# Reading an Antibody Interface on a Nocardia Carrier Domain

A lone tryptophan, followed by three aspartates, marks a loop beside the helices of the site studied here. The target is a carrier domain-containing protein from Nocardia asteroids, possibly just one domain of it, and the binder is an antibody Fv.

Target sequence: MTHAELVSKLVEILGEVTEGAVPPNVDTTGPQSIRALKLTSVKLLAFMVEVEDVLGIEWDDDMAPDTTASFEALAGYIYRQQQEAGAR

Starting design: VH: QVQLVQSGAEVKKPGASVKVSCKASGYPSYFVVIQWVRQAPGQGLEWMGEILYIPNYVEYTENFKDRVTMTRDTSTSTVYMELSSLRSEDTAVYYCARFELESKPNGIVGVWGQGTLVTVSS VL: DIQMTQSPSSLSASVGDRVTITCGASENLYGQVNWYQQKPGKAPKLLIYGNNKLEDGVPSRFSGSGSGTDFTLTISSLQPEDFATYYCQNTYRPPGTFGQGTKVEIK

Predicted structure:
Amino acid sequence: MTHAELVSKLVEILGEVTEGAVPPNVDTTGPQSIRALKLTSVKLLAFMVEVEDVLGIEWDDDMAPDTTASFEALAGYIYRQQQEAGAR
Amino acid sequence: QVQLVQSGAEVKKPGASVKVSCKASGYPSYFVVIQWVRQAPGQGLEWMGEILYIPNYVEYTENFKDRVTMTRDTSTSTVYMELSSLRSEDTAVYYCARFELESKPNGIVGVWGQGTLVTVSS
Amino acid sequence: DIQMTQSPSSLSASVGDRVTITCGASENLYGQVNWYQQKPGKAPKLLIYGNNKLEDGVPSRFSGSGSGTDFTLTISSLQPEDFATYYCQNTYRPPGTFGQGTKVEIK
Repeated sequence: MTHAELVSKLVEILGEVTEGAVPPNVDTTGPQSIRALKLTSVKLLAFMVEVEDVLGIEWDDDMAPDTTASFEALAGYIYRQQQEAGAR
Repeated sequence: QVQLVQSGAEVKKPGASVKVSCKASGYPSYFVVIQWVRQAPGQGLEWMGEILYIPNYVEYTENFKDRVTMTRDTSTSTVYMELSSLRSEDTAVYYCARFELESKPNGIVGVWGQGTLVTVSS
Repeated sequence: DIQMTQSPSSLSASVGDRVTITCGASENLYGQVNWYQQKPGKAPKLLIYGNNKLEDGVPSRFSGSGSGTDFTLTISSLQPEDFATYYCQNTYRPPGTFGQGTKVEIK
């Protein structure tokens, strides 16, 4: 998937996990676009689990803390992991 | 069943730091939230912040964000809360609480550590 | 920050009484409220999550209800082991603020 397609998919998943509290037109720009939503850790955890299931990725132990702060950073992380899996 | 065991009581001077540990026993899942909550003598519960094991995500109350650091060590199933620039009003029992998701999305198992008394006195 | 206001701050009751404790939030929580029991010298214990869902091992005499900004913990028939302090917690968004607590004492 492209980076832009990943951002769109992440918004879709987050909307489902939050039962519509995060709308499809949420602002995805900026380095804090997820953190600014002030999700509970339970909702963030449910989101990360669903992303793993839908996109077939594995979360690294050493993932940088700000990776989950924004849609752009998270999409970039997933994009790079998908490129590495494809190269193998 | 997971149990949480916290490190022992601490006596500190104003201006010092304290680091409290919270170790999960058993075979804990890493799809959990650990919250830190404190209780001053004779007072209610005050939420300080929370951490996920994976990804390494933290959120702090605004009052504490400049003085608190929460970290985890997945290899030992331990989380840590460090509070710096201690003041007398930081005297409290500090609790870790572990919340595990079971079945979507409303199943929750909550377990608390025994508490750690931190006394700040000159 | 969401403020949680518990009422009453204390009450006296007898074994067998029906006890109600209320918790008002400064904004809509969409049912994201937990209730805890704490006995002196012990850690809190989760009773109710998501407004009205009973934690495993908690007796059915405990129930949660409410919506919007107004939530209630009910003990249908108070037992000797229920004399404790009870807290509500906002679980809708950080910070996960607690009510100030309600102490339930024997009459």

Every structure and change in binding described here is computed, not measured. Numbering runs sequentially along each chain. Binder residues are marked heavy or light, and unmarked residues are the target's. Each candidate is made from the best design so far, called the reference.

## Heavy L52Y

Problem: Heavy L52 in CDR-H2 becomes a larger, aromatic tyrosine. The starting design has no reliable placement on the target, so its contacts are unknown. What is the predicted consequence for binding?

Solution: Decline. The candidate cannot be placed reliably either, so no contact explains the result.

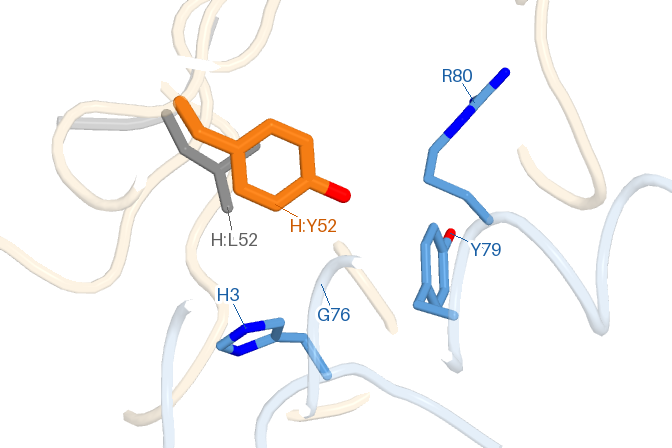
Heavy L52Y near H3, Y79 and R80, with the old side chain gray, the new one orange and target residues blue. In every panel, a dashed line is a polar contact in that particular model; the text goes by what most predictions agree on, which may be fewer bonds.

## Heavy Y57F and heavy L101A

Problem: Heavy Y57 in CDR-H2 loses its hydroxyl, and heavy L101 in CDR-H3 shrinks to alanine. Neither has known partners. Is this a predicted improvement or regression?

Solution: A regression. Both mutations remove atoms, but with the pose still uncertain, the cause remains open.

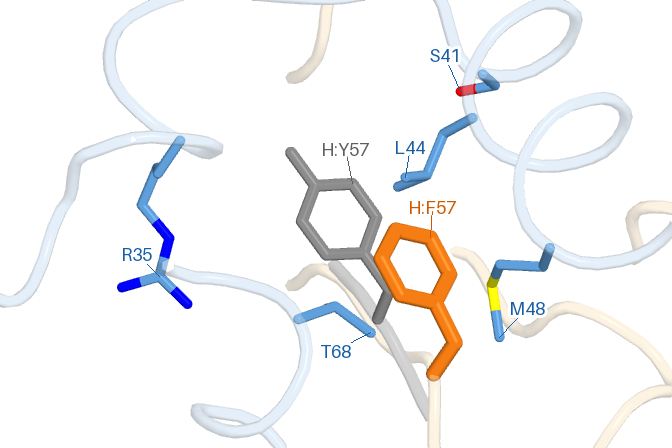
Heavy Y57F with R35, L44, M48 and T68.

## Heavy V32T and heavy I54Q

Problem: Heavy V32 in CDR-H1 and heavy I54 in CDR-H2, whose contacts are unknown, both turn polar. How should predicted binding rank?

Solution: Below the reference. Losing hydrophobic surface may matter, though there is no dependable pose to support that inference.

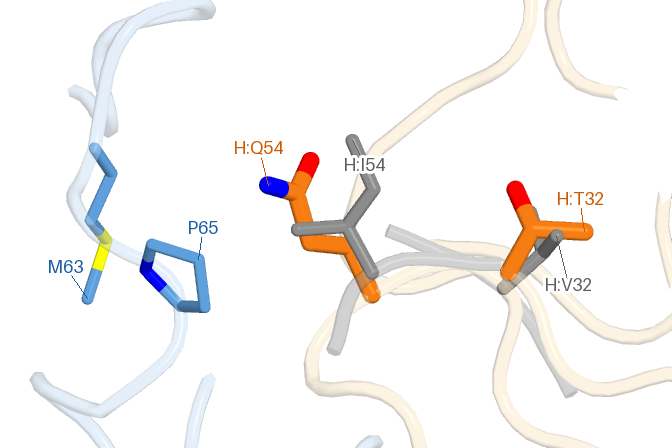
Heavy I54Q and heavy V32T with M63 and P65.

## Heavy F31V and heavy I54P

Problem: Heavy F31 in CDR-H1 gives up its aromatic ring, and heavy I54 becomes a rigid proline. Neither has assignable contacts. Which word describes the modelled change in binding?

Solution: None. The placement stays unresolved, and the starting design remains the reference.

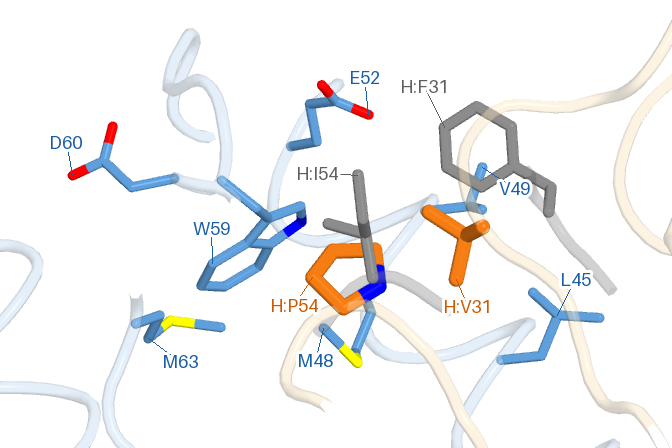
Heavy F31V and heavy I54P with L45, M48, V49 and W59.

## Heavy P55N

Problem: Heavy P55 in CDR-H2, with no established partners, becomes asparagine. Should binding be expected to improve or regress?

Solution: It is expected to improve. A credible pose emerges, with heavy N55 resting against M63 and hydrogen bonding to T68. Removing proline may free the loop to fit, while the amide supplies a polar partner. This mutation is carried forward.

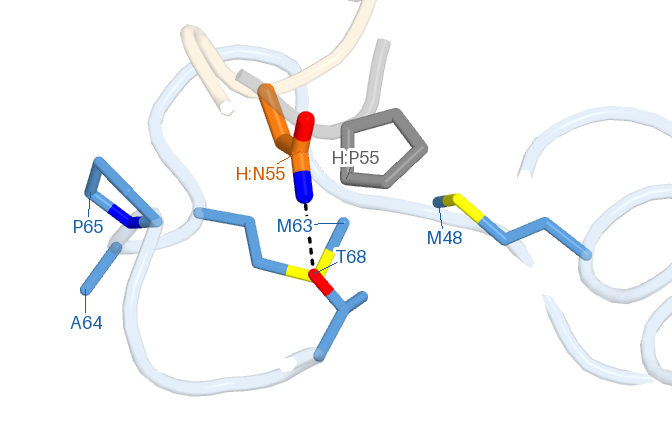
Heavy P55N with M48, M63, P65 and T68.

## Heavy F31Y and heavy L52I

Problem: Heavy F31, lying against L45 and V49, gains a hydroxyl. Heavy L52, touching L44 and L45, becomes isoleucine. Where does the candidate rank in predicted binding?

Solution: Above the reference. Heavy Y31 keeps V49 and hydrogen bonds to E52, while heavy I52 adds M48. Nearby, heavy N55 reaches M48 and W59, and heavy N56 bonds to the M63 backbone, although heavy V33 leaves V42. CDR-H2 probably fits the hydrophobic helix face better, but neither mutation can be credited alone. Both are kept.

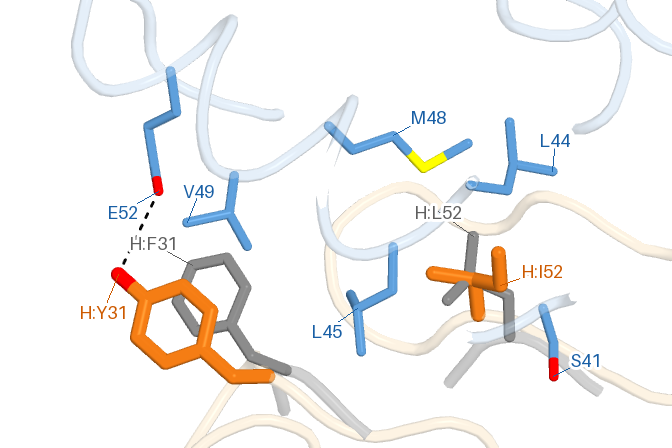
Heavy L52I and heavy F31Y with L44, L45, M48, V49 and E52.

## Heavy N56F and light P94M

Problem: Heavy N56 in CDR-H2, hydrogen bonded to the M63 backbone, becomes phenylalanine. Light P94 in CDR-L3, grazing K38 and L39, becomes methionine. What is the computed effect on binding?

Solution: None. Heavy F56 loses the bond and only brushes P65, whereas light M94 lies against K38 and forms a backbone-to-backbone hydrogen bond with it. Gains and losses may cancel. Neither mutation is kept.

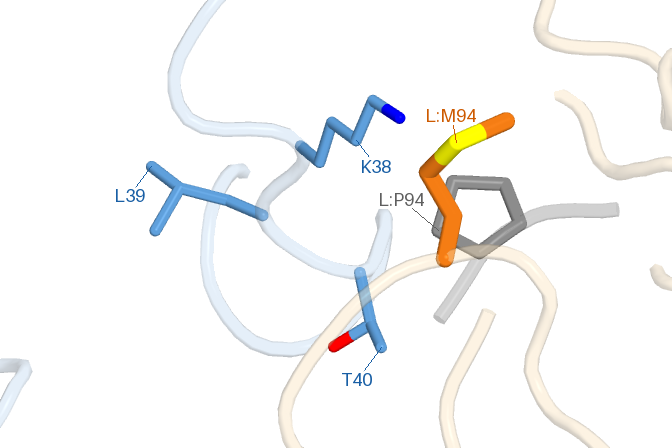
Light P94M with K38, L39 and T40.

## Heavy I54L

Problem: Heavy I54, which leans on W59, becomes its isomer leucine. Is that an improvement or a regression in modelled binding?

Solution: Neither; it performs on par. Leucine touches L45 and M48 as well as W59, yet the wider contact brings no advantage. Either aliphatic shape seems adequate, and isoleucine stays.

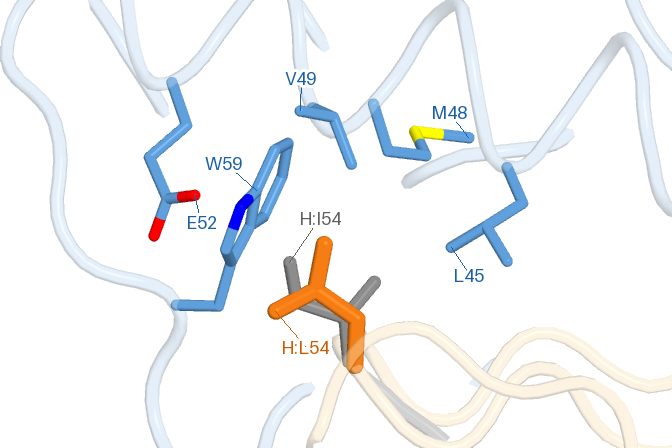
Heavy I54L with L45, M48 and W59.

## Heavy I52L and heavy N56D

Problem: Heavy I52, against L44, L45 and M48, reverts to leucine. Heavy N56, bonded to the M63 backbone, becomes acidic. How should predicted binding rank?

Solution: Below the reference. Heavy L52 misses M48, and heavy D56 loses the bond, merely skimming P65. An earlier candidate loses that bond without penalty, so the likelier costs are leucine's shape or a negative charge near the target's acidic D60–D62 loop.

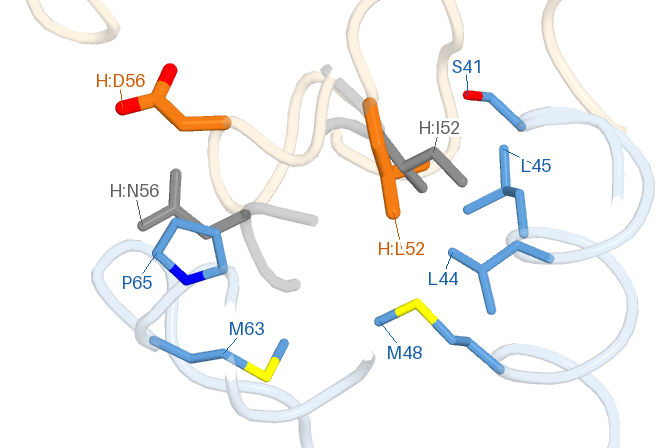
Heavy I52L and heavy N56D with L44, L45, M48, M63 and P65.

## Heavy E50S and light Y92R

Problem: Heavy E50 in CDR-H2, just reaching S41, becomes serine. Light Y92 in CDR-L3, just reaching T40, becomes arginine. Which word sums up the predicted change in binding?

Solution: None. Heavy S50 hydrogen bonds to S41, and light R92 stays marginal at T40. Elsewhere, CDR-H2 loses contacts with W59, M63 and T68, perhaps offsetting the new bond. The reference stands.

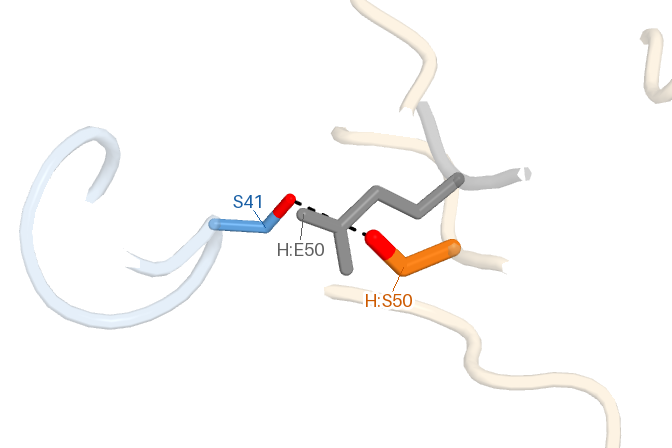
Heavy E50S with S41.

## Heavy Y31K, light Q32Y and light K53N

Problem: Heavy Y31, touching V49 and bonded to E52, becomes lysine. Light Q32 in CDR-L1 and light K53 in CDR-L2, both without steady target contact, become tyrosine and asparagine. Is an improvement or a regression predicted?

Solution: An improvement. Heavy K31 retains V49 but not the E52 bond, light Y32 settles against T40, and light N53 remains unengaged. The new ring contact may help, as may a positive charge near an acidic surface, though no salt bridge appears. The effects cannot be separated, and all three mutations go forward.

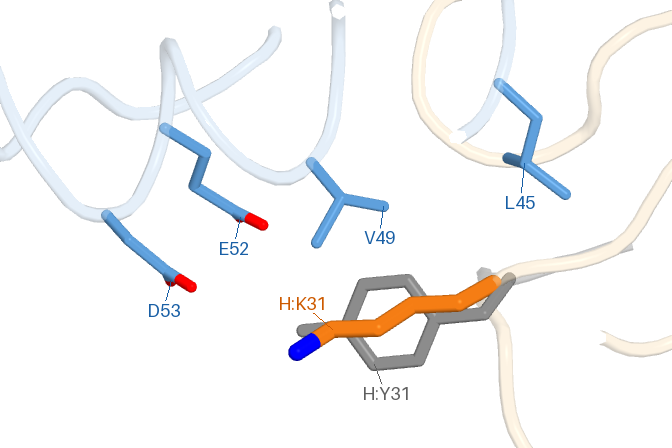
Heavy Y31K with L45, V49, E52 and D53.

## Heavy V33A and heavy V58T

Problem: Heavy V33 in CDR-H1, against S41 and L45, shrinks to alanine. Heavy V58 in CDR-H2, whose backbone hydrogen bonds to R35, becomes threonine. Where does modelled binding rank?

Solution: Below the reference. Heavy T58 preserves the bond and contacts P65, but heavy A33 scarcely reaches L45. Poorer coverage of that leucine is the more plausible cause.

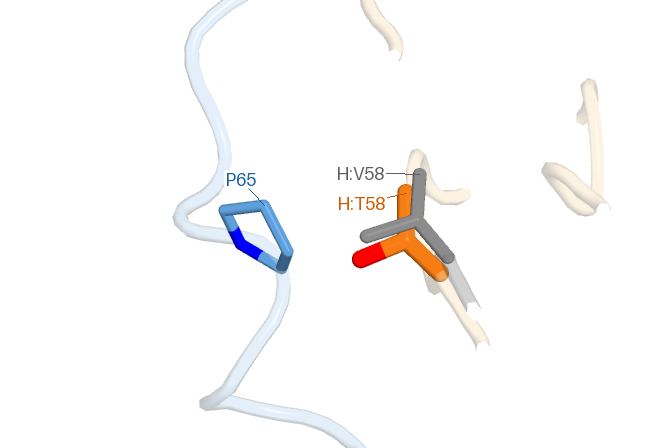
Heavy V58T with P65.

## Heavy V33A, heavy Y57I and heavy V109T

Problem: Heavy V33, against S41 and L45, again becomes alanine. Heavy Y57, which bonds to R35 and nestles among R35, L44, M48, T68 and A69, becomes isoleucine. Heavy V109 in CDR-H3, with no lasting contact, becomes threonine. What is the predicted consequence for binding?

Solution: Decline, and a large one. The binder no longer has a reliable pose. The drop exceeds that of the previous heavy V33A candidate, suggesting that isoleucine cannot replace the broad tyrosine ring, although that mutation is not isolated.

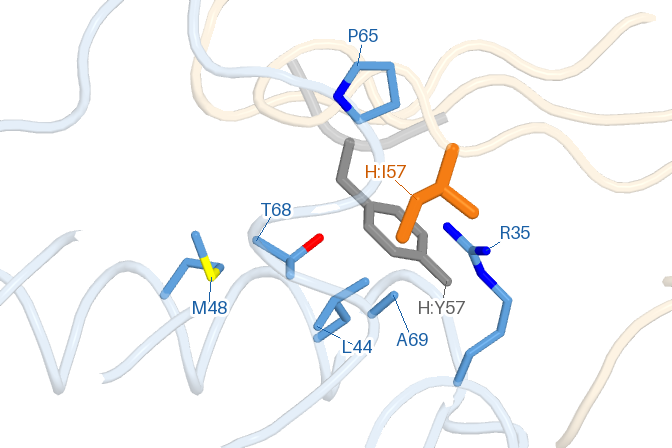
Heavy Y57I with R35, L44, M48, T68 and A69.

## Heavy E59L and light R93L

Problem: Heavy E59 in CDR-H2 forms a salt bridge with R35. Light R93 in CDR-L3 lies against K38 despite their like charges. Both become leucine. Does predicted binding improve or regress?

Solution: It regresses sharply. Heavy L59 only grazes R35, light L93 hardly meets K38 and T40, and heavy Y57 leaves A69. The lost salt bridge and packing probably outweigh any relief from charge repulsion.

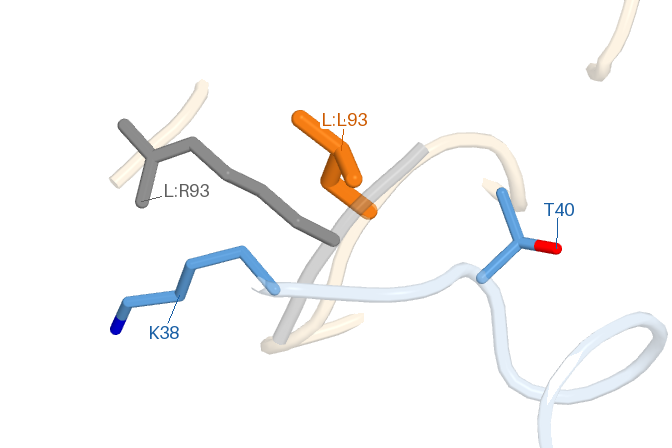
Light R93L with K38 and T40.

## Heavy E50L and heavy Y57R

Problem: Heavy E50, which hydrogen bonds to S41 in the current reference, becomes leucine. Heavy Y57, spanning R35, L44, M48, T68 and A69, becomes arginine. How should computed binding rank?

Solution: Far below the reference. No trustworthy pose remains, so the reasons are conjecture. Leucine's side chain cannot bond to S41, and arginine would bring positive charge into a largely nonpolar patch beside R35.

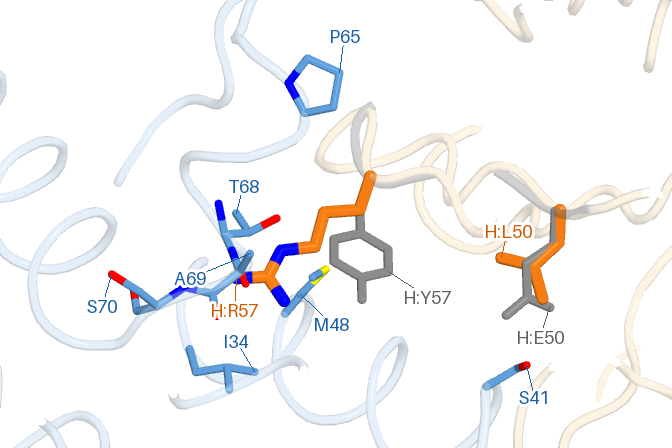
Heavy Y57R and heavy E50L with S41, M48, T68 and A69.

## Heavy F99L and heavy K104P

Problem: In CDR-H3, heavy F99, in faint contact with L45, becomes leucine. Heavy K104, with no steady partner, becomes proline. Which word describes the expected effect on binding?

Solution: Improvement. Heavy L99 only brushes S41, V42 and L45, and heavy P104 stays unengaged. Some contacts even disappear, including heavy I52 with M48 and the heavy Y57 bond to R35. The contacts do not explain the gain, though proline might stiffen the loop usefully. Both mutations are kept.

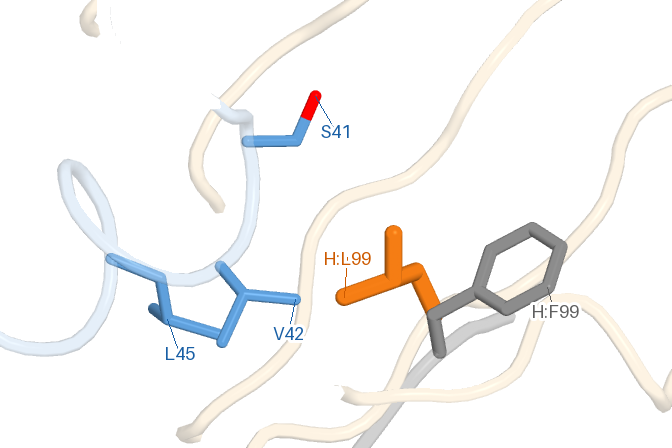
Heavy F99L with S41, V42 and L45.

## Heavy L101V, heavy P105T and light T91Y

Problem: In CDR-H3, heavy L101, against L45 and A46, shortens to valine, and heavy P105, grazing V42, becomes threonine. Light T91 in CDR-L3, grazing T40, becomes tyrosine. Is this a predicted improvement or regression?

Solution: A large regression. Heavy V101 keeps L45 but trades A46 for V42. Heavy T105 just reaches K43, and light Y91 skims T40 and V42. Shorter reach, a looser loop or crowding by the new ring could each contribute.

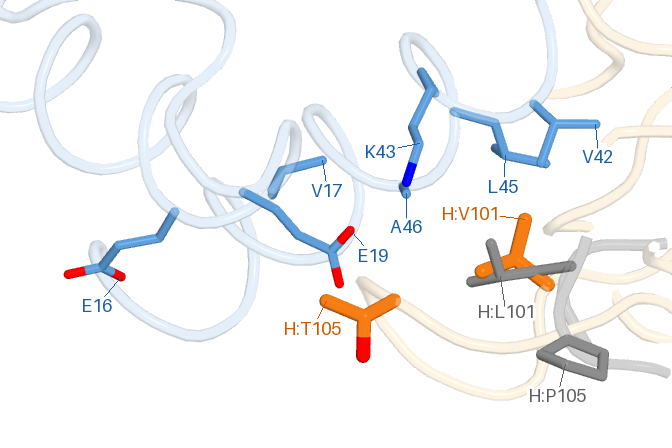
Heavy L101V and heavy P105T with V42, K43, L45 and A46.

## What the target wants

The best design overall is the candidate that adds heavy F99L and heavy K104P. Relative to the start, it also carries heavy F31K, heavy L52I, heavy P55N, light Q32Y and light K53N. Its predicted binding is far better than the start's, with moderate confidence in the interface.

Final design: VH: QVQLVQSGAEVKKPGASVKVSCKASGYPSYKVVIQWVRQAPGQGLEWMGEIIYINNYVEYTENFKDRVTMTRDTSTSTVYMELSSLRSEDTAVYYCARLELESPPNGIVGVWGQGTLVTVSS VL: DIQMTQSPSSLSASVGDRVTITCGASENLYGYVNWYQQKPGKAPKLLIYGNNNLEDGVPSRFSGSGSGTDFTLTISSLQPEDFATYYCQNTYRPPGTFGQGTKVEIK

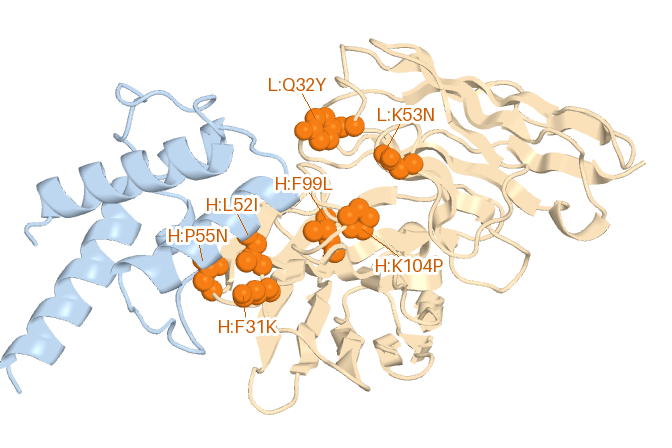
The final complex, with the target pale blue, the binder pale orange and side chains that differ from the start as orange spheres.

The predictions favor an interface led by CDR-H2 that covers the target's hydrophobic helix face. Aromatic heavy Y57 spans L44, M48, T68 and A69. Aliphatic side chains complete the cover: heavy I52 on L44 and L45, isoleucine or leucine at heavy 54 on M48 and W59, heavy V33 on L45, and heavy L101 on L45 and A46.

Around this core, they favor asparagine over proline at heavy 55, the only gain traced to a single mutation, and an acid at heavy 59 to pair with R35. Polar groups line the rim, with heavy E50 bonding to S41, heavy N56 to the M63 backbone, and framework residues heavy R72 and heavy T74 to D61. The long side chains of heavy K31 and light R93 rest on V49 and K38, respectively.

The predictions argue against replacing heavy Y57, shrinking heavy V33 or heavy L101, putting an acid at heavy 56, or swapping the charged residues facing R35 and K38 for leucine. Each of these cautions comes from combined mutations, so the blame on any one position remains an inference.